# Mutating a minibinder against 4-oxalocrotonate tautomerase

The target is 4-oxalocrotonate tautomerase: MDGLDKPGHDDSNREKTMPEITVSMAEGRTDEQKAGMMRDITQALVKNLGVDADAVVIQINEAPLRHKMKGGKTFVERAAAAKK

The starting binder has 94 residues: SSASLALLPVSGDGDVSRPVTVSASGSGSVTIDLEDDDDFLALAFLRRDENGDLYLRVLIPDFKDGDYRPKSYTEKVDSEDEAVAALQRIAAAN

Predicted complex (target, then binder):
């Protein structure tokens, strides 16, 4: 077991690892919304997969609206179009 | 204990696209992209109970008033294909 070539680092006193989870989004959600999302993911993993909460690492990457594009429009442009 | 959890970006019109599965034996990193500003995250898992019945459970965070209040759905399904269909119905309702 401890001879397995795992990506990253070998934790030889544990046989379970969790991938790091990254959630990418445009800016605009509140800190409470983002913390709640990360907490919900953590609790779902603990409850349904039986992992230790300390094994769950989550990161949110936010893009400024001017730095995220879909359909050839920035999210600034998309927000302007939605204001009808 | 050996179950997987799917993390799913869901479009504002309820389309479920590119699910990302997370399992306890996974490694490395996993990225979920909320591509649109009205996309939301759904947490879905499929479990078989002690009677052999298969259940889909879906958790959807609800951030509308700043308090964390996730919605929870549970539905008995007969197969993974039925679970995907149920997930799409649940996503479309939100």
């Amino acid at each position: 077991m401890d001879g397995l070539d795992k990506p990253g680092h070998d934790d030889s006193n544990r046989e379970k690892t969790m991938p790091e989870i990254t959630v990418s989004m445009a800016e605009g959600r509140t800190d409470e919304q983002k913390a709640g999302m990360m907490r919900d993911i953590t609790q779902a993993l603990v409850k349904n997969l039986g992992v230790d909460a300390d094994a769950v690492v989550i990161q949110i990457n936010e893009a400024p609206l001017r730095h995220k594009m879909k359909g050839g429009k920035t999210f600034v442009e998309r927000a302007a179009a939605a204001k009808k | 204990s050996s179950a997987s959890l799917a993390l799913l970006p869901v479009s504002g019109d309820g389309d479920v696209s590119r699910p990302v599965t997370v399992s306890a034996s996974g490694s490395g990193s996993v990225t979920i992209d909320l591509e649109d500003d009205d996309d939301f995250l759904a947490l879905a898992f499929l479990r078989r109970d002690e009677n052999g019945d298969l259940y889909l459970r879906v958790l959807i965070p609800d951030f509308k008033d700043g308090d964390y209040r996730p919605k929870s759905y549970t539905e008995k399904v007969d197969s993974e294909d039925e679970a995907v269909a149920a997930l799409q119905r649940i996503a479309a309702a939100n």

The binder's third strand pairs with the target's Glu20–Ser24 strand, while its fourth lies against the helix carrying target Met37, Ile41 and Asn48. An acidic loop between these binder strands faces target Lys70 and Arg78.

Every structure and outcome here is computed, not measured. Each step mutates the baseline, the best design so far.

## Step 1: Arg57→Gln and Pro61→Tyr

Binder Arg57 has no steady target contact, and Pro61 rests against target Asp40. Together, the mutations are predicted to weaken binding. Gln57 stays unengaged, while Tyr61 adds contact with target Met37 and a hydrogen bond to Asp40, so the contacts don't explain the decline.

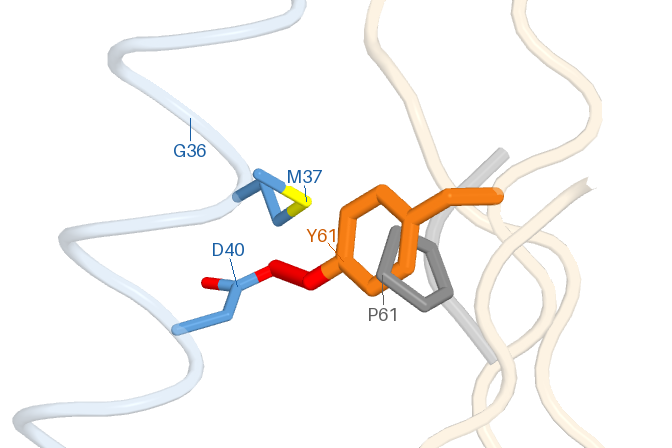
Pro61→Tyr near target Gly36, Met37 and Asp40, with the old side chain gray, the new one orange and target residues blue. Throughout, dashed lines are the polar contacts of just the one model drawn; the text goes by what most predictions agree on, which may be fewer bonds.

## Step 2: Ala24→Pro and Asp36→Glu

Binder loop residue Ala24 only grazes the target, and Asp36 forms salt bridges with target Lys70 and Arg78. This variant's predicted affinity increases, making it the baseline.

Pro24 settles against target Leu49 and Val51. Glu36 gives up Lys70, keeps Arg78 and reaches target Phe75. A rigid ring on a hydrophobic patch could help, as could a longer acid, but their effects aren't separated.

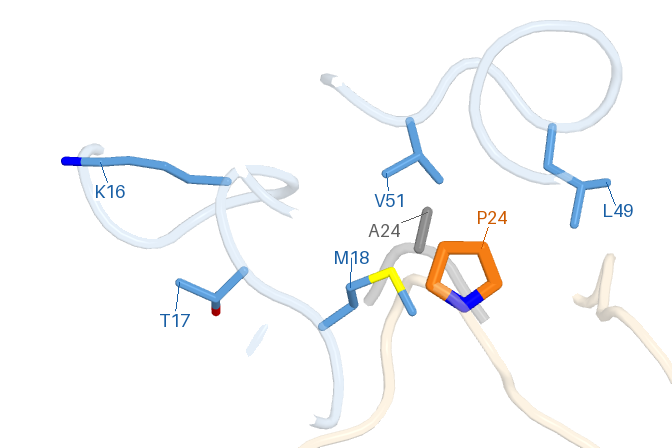
Ala24→Pro near target Met18, Leu49 and Val51.

## Step 3: Ser25→Ala and Val30→Leu

Binder Ser25 has no lasting contact. Val30, in the third strand, touches target Pro19 and makes backbone hydrogen bonds with Glu20 and Thr22. With both mutations, the target is expected to find the binder a much looser partner.

Ala25 brushes target Thr17, and Leu30 keeps the hydrogen bonds but loses Pro19. The binder also shifts position, and either mutation could be responsible.

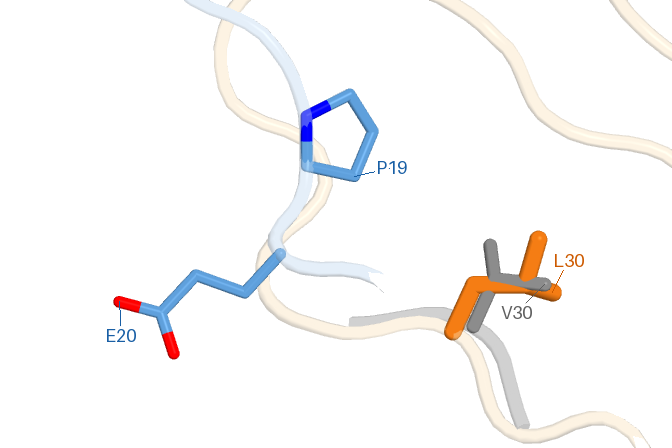
Val30→Leu beside target Pro19 and Glu20.

## Step 4: Val30→Leu

Now the binder's valine against target Pro19 changes alone. Predicted affinity goes down sharply. No reliable binding arrangement emerges, so contacts can't be read, but this mutation evidently suffices for a large loss.

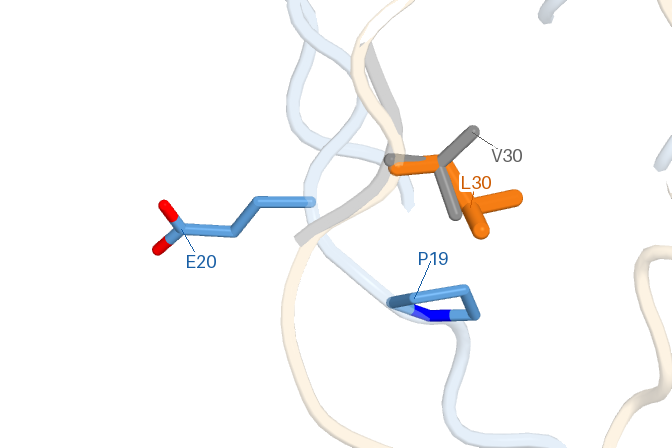
Val30→Leu with target Pro19 and Glu20.

## Step 5: Gly28→Ala

Just before the binder's third strand, Gly28 makes a backbone hydrogen bond with target Glu20. The modelled interface after mutation is plausibly less stable. Ala28 lacks that bond here and only skims target Pro19. Glycine allows backbone angles that alanine disfavors, which this loop may need.

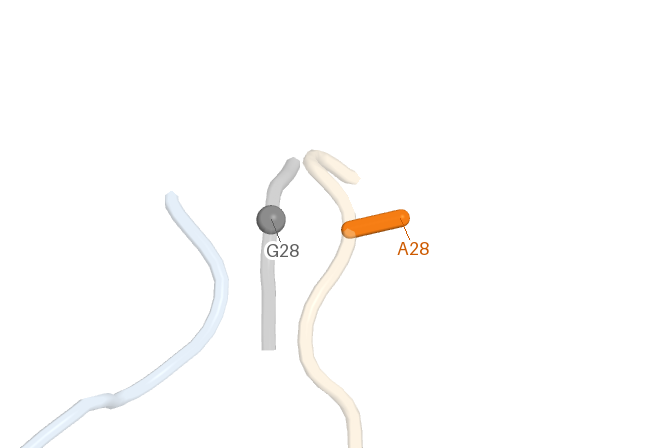
Gly28→Ala, with no target residue close enough to draw.

## Step 6: Glu35→Asp and Asp38→Thr

Both binder loop residues hydrogen-bond to target Arg29 through their backbones, and Glu35 forms a salt bridge with target Lys70. The affinity prediction is an improvement, and the pair joins the baseline.

Those contacts all survive. Elsewhere, binder Asp33 gains a hydrogen bond to target Ser24, and Pro24 meets target Met18. The loop may sit better, though neither mutation can be credited individually.

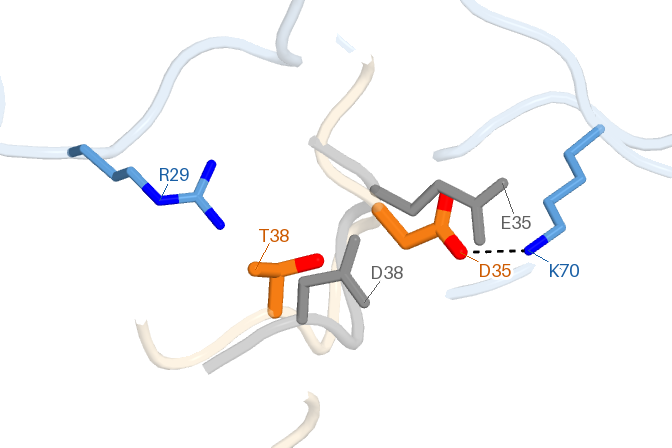
Glu35→Asp and Asp38→Thr near target Arg29 and Lys70.

## Step 7: Pro24→Glu and Leu34→Ile

Binder Pro24 touches target Met18, Leu49 and Val51, while Leu34 nestles among target Val23, Met25, Arg29 and Met37. The pair is predicted to weaken binding greatly.

Glu24 gains a backbone hydrogen bond to target Thr17 but leaves Leu49 and Val51. Ile34 loses Arg29 and Met37. A charge beside a hydrophobic patch and a side chain that branches earlier could each cost packing.

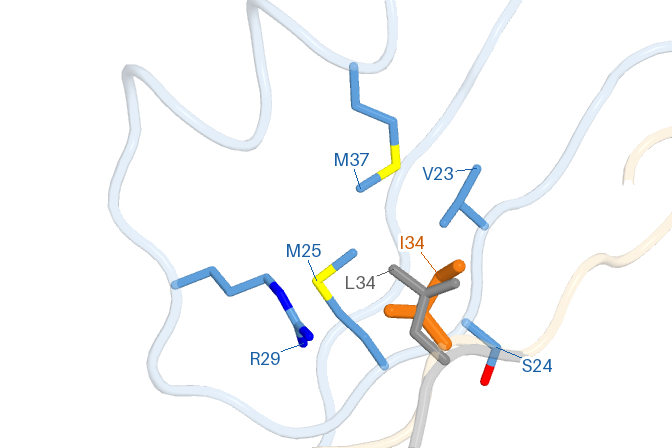
Leu34→Ile among target Val23, Met25, Arg29 and Met37.

## Step 8: Leu43→Met

In the binder's fourth strand, Leu43 lies against target Asp40 and Ile41. The variant's computed affinity increases, and it becomes the baseline. Met43 keeps both contacts and adds target Ala44. Its longer, flexible chain probably follows the helix surface better, although two contacts elsewhere lapse.

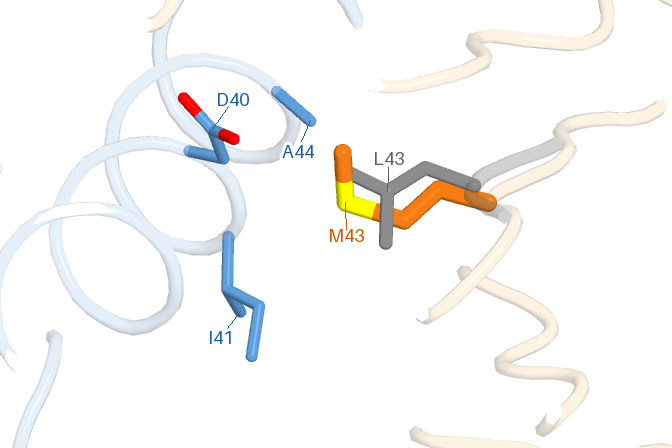
Leu43→Met against target Asp40, Ile41 and Ala44.

## Step 9: Gly28→Ala and Arg57→Asp

Binder Gly28 bonds to target Glu20, and in this baseline Arg57 hydrogen-bonds to target Asn48. Mutating both is expected to give the target a far looser partner.

Ala28 keeps its backbone bond this time, but Asp57 loses Asn48, probably being too short. The drop exceeds that in step 5, suggesting a cost at position 57, though the baselines differ.

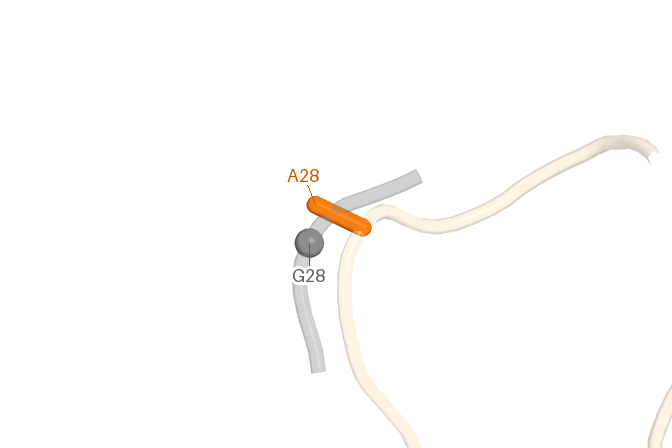
Gly28→Ala, with no target residue within drawing range.

## Step 10: Val30→Leu and Arg57→Asp

Binder Val30 contacts target Pro19, and Arg57 reaches target Asn48. Under these mutations, modelled affinity falls steeply. Both contacts disappear, and binder Pro24 leaves target Leu49 and Val51. Leu30 was already costly alone, so Asp57's share is unclear.

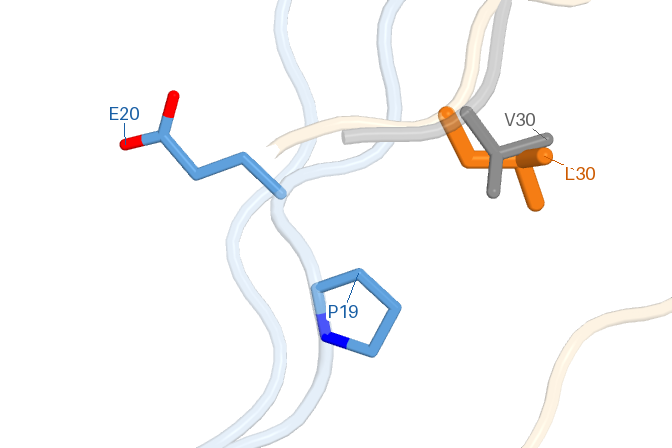
Val30→Leu next to target Pro19 and Glu20.

## Step 11: Asp35→Trp

Binder Asp35 has a salt bridge with target Lys70 and a backbone bond to Arg29. The predicted interface after mutation is much less stable.

Trp35 touches a broad patch including target Ser24, Met25, Leu65 and Phe75, but loses both original interactions. Binder Glu36 picks up Lys70, while Leu34 loses target Met25 and Arg29. The bulky ring probably disturbs its neighbors' fit.

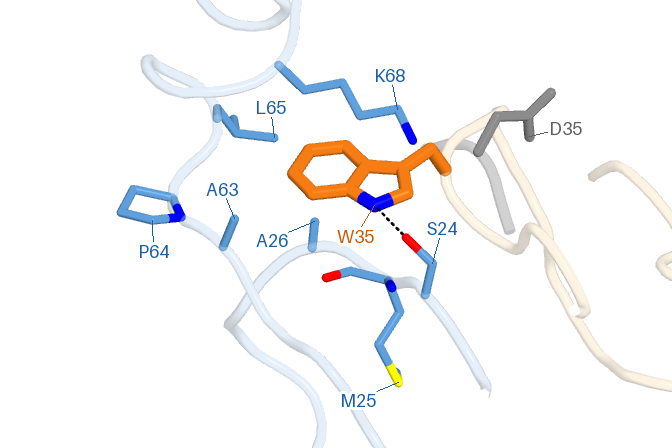
Asp35→Trp near target Ser24, Met25, Leu65 and Lys68.

## Step 12: Arg47→Lys

Arg47, in the binder's fourth strand, has no persistent target contact. The affinity prediction shows no real departure from the baseline, which stays. Lys47 keeps the charge and hydrogen-bonds to the backbone of target Asn48, apparently to little effect.

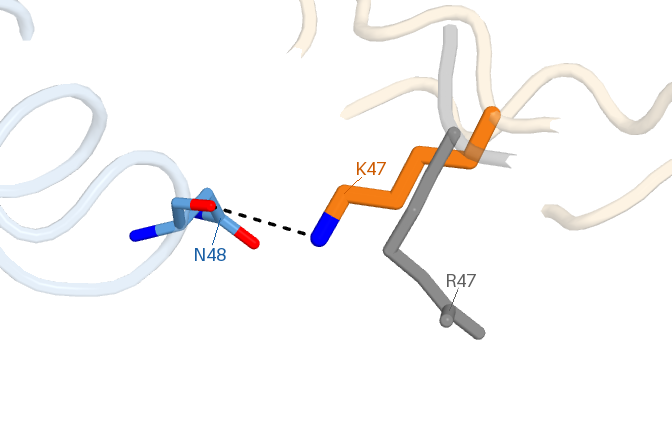
Arg47→Lys beside target Asn48.

## Step 13: Arg47→Lys and Arg69→Ser

Neither binder arginine steadily engages the target. The pair is predicted to leave binding about as it is and isn't kept. Lys47 again finds target Asn48, and Ser69 makes no lasting contact, suggesting that loop position matters little.

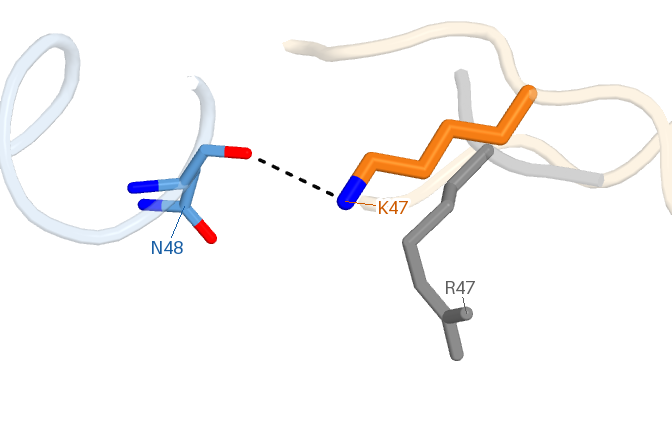
Arg47→Lys with target Asn48.

## Step 14: Val30→Leu

Binder Val30, still against target Pro19, changes alone in the current baseline. The variant's predicted affinity decreases greatly. Leu30 retains the strand hydrogen bonds but loses Pro19, and binder Leu34 and Phe45 each lose a contact. Compact, beta-branched valine favors strands and probably fits this spot better.

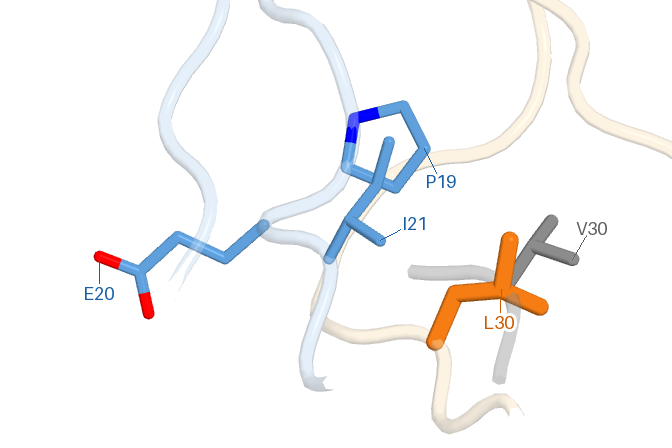
Val30→Leu near target Pro19, Glu20 and Ile21.

## Step 15: Asp35→Tyr and Phe45→Asn

Binder Asp35 pairs with target Lys70, and Phe45 covers target Ala44, Asn48 and Leu49. The target is expected to find this variant a looser partner.

Tyr35 touches target Lys70 and Phe75 but cannot form a salt bridge, and small, polar Asn45 only grazes the helix. Either loss could explain the result.

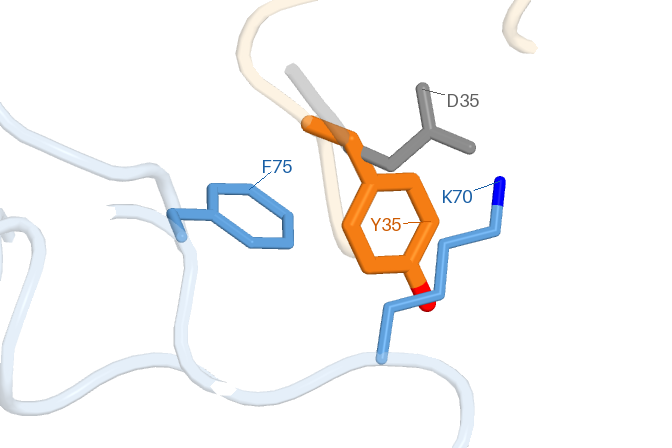
Asp35→Tyr near target Lys70 and Phe75.

## Step 16: Pro61→Ile

Binder Pro61 now sits only lightly against target Asp40. With isoleucine, computed affinity goes down. Ile61 contacts target Met37, Asp40 and Ile41, but packing rearranges elsewhere, and binder Val30 loses target Pro19. As in step 1, a larger residue adds contacts without benefit, perhaps because proline shapes this loop.

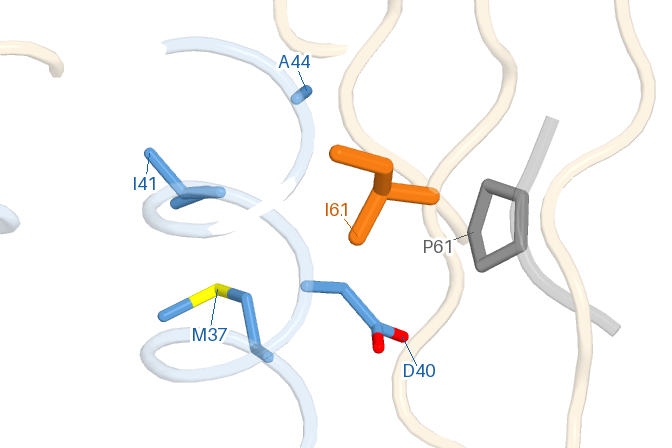
Pro61→Ile near target Met37, Asp40, Ile41 and Ala44.

## Step 17: Asp78→Lys

Asp78 lies in a binder loop with no steady target contact. The modelled interface is plausibly as stable as before, and the baseline stands. Lys78 is equally unengaged, which likely explains why reversing the charge matters so little.

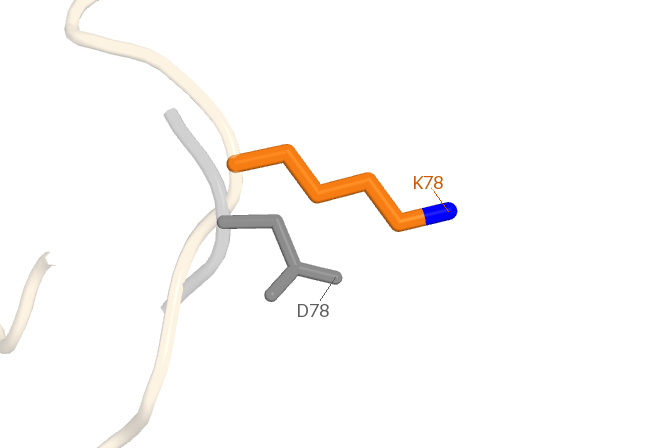
Asp78→Lys, with no target residue near enough to show.

## Step 18: Gly26→Asn and Val30→Leu

Binder Gly26 skims target Thr17, Met18 and Pro19, while Val30 rests on Pro19. The affinity prediction is a decline from the baseline. Leu30 again loses Pro19, which Asn26 now contacts. That may explain why the drop is milder than in step 14.

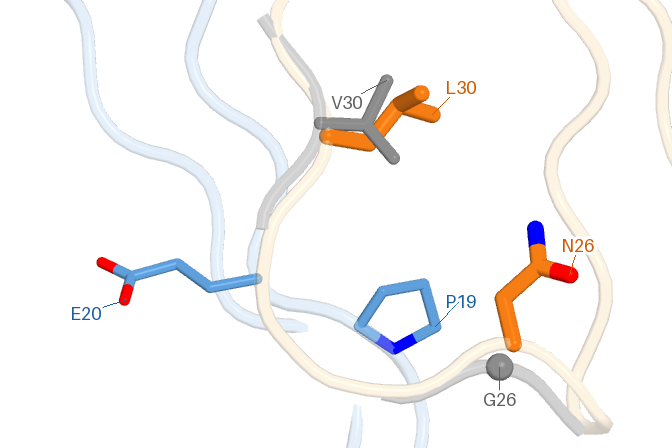
Val30→Leu and Gly26→Asn near target Pro19 and Glu20.

## The resulting design

The best design comes from step 8 and carries Ala24→Pro, Glu35→Asp, Asp36→Glu, Asp38→Thr and Leu43→Met. It is predicted to bind far better than the starting binder, with a confidently modelled interface.

Its sequence is: SSASLALLPVSGDGDVSRPVTVSPSGSGSVTIDLDEDTDFLAMAFLRRDENGDLYLRVLIPDFKDGDYRPKSYTEKVDSEDEAVAALQRIAAAN

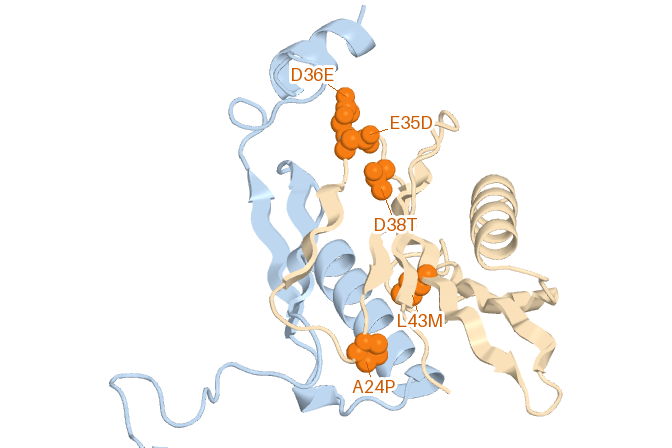
The final complex, with the target pale blue, the binder pale orange and side chains that differ from the start as orange spheres.

## What this target wants

The predictions favor a binder strand paired with target Glu20, Thr22 and Ser24, with flexible glycine at binder position 28 and compact valine at 30. Leucine at 34, against target Val23 and Met25, and proline at 24, against target Leu49 and Val51, supply hydrophobic packing, though neither was tested alone.

Along the target helix, they favor methionine at binder position 43, flanked in the best design by Leu41 and Phe45, with Arg57 reaching target Asn48. Acids at binder positions 33, 35 and 36 complement target Lys68, Lys70 and Arg78.

The predictions argue against leucine at binder position 30, alanine at 28, aromatic rings at 35 and larger residues at 61. The mutations tried at 47, 69 and 78 make little difference. Added contacts alone are a poor guide, especially when they displace existing packing or a salt bridge.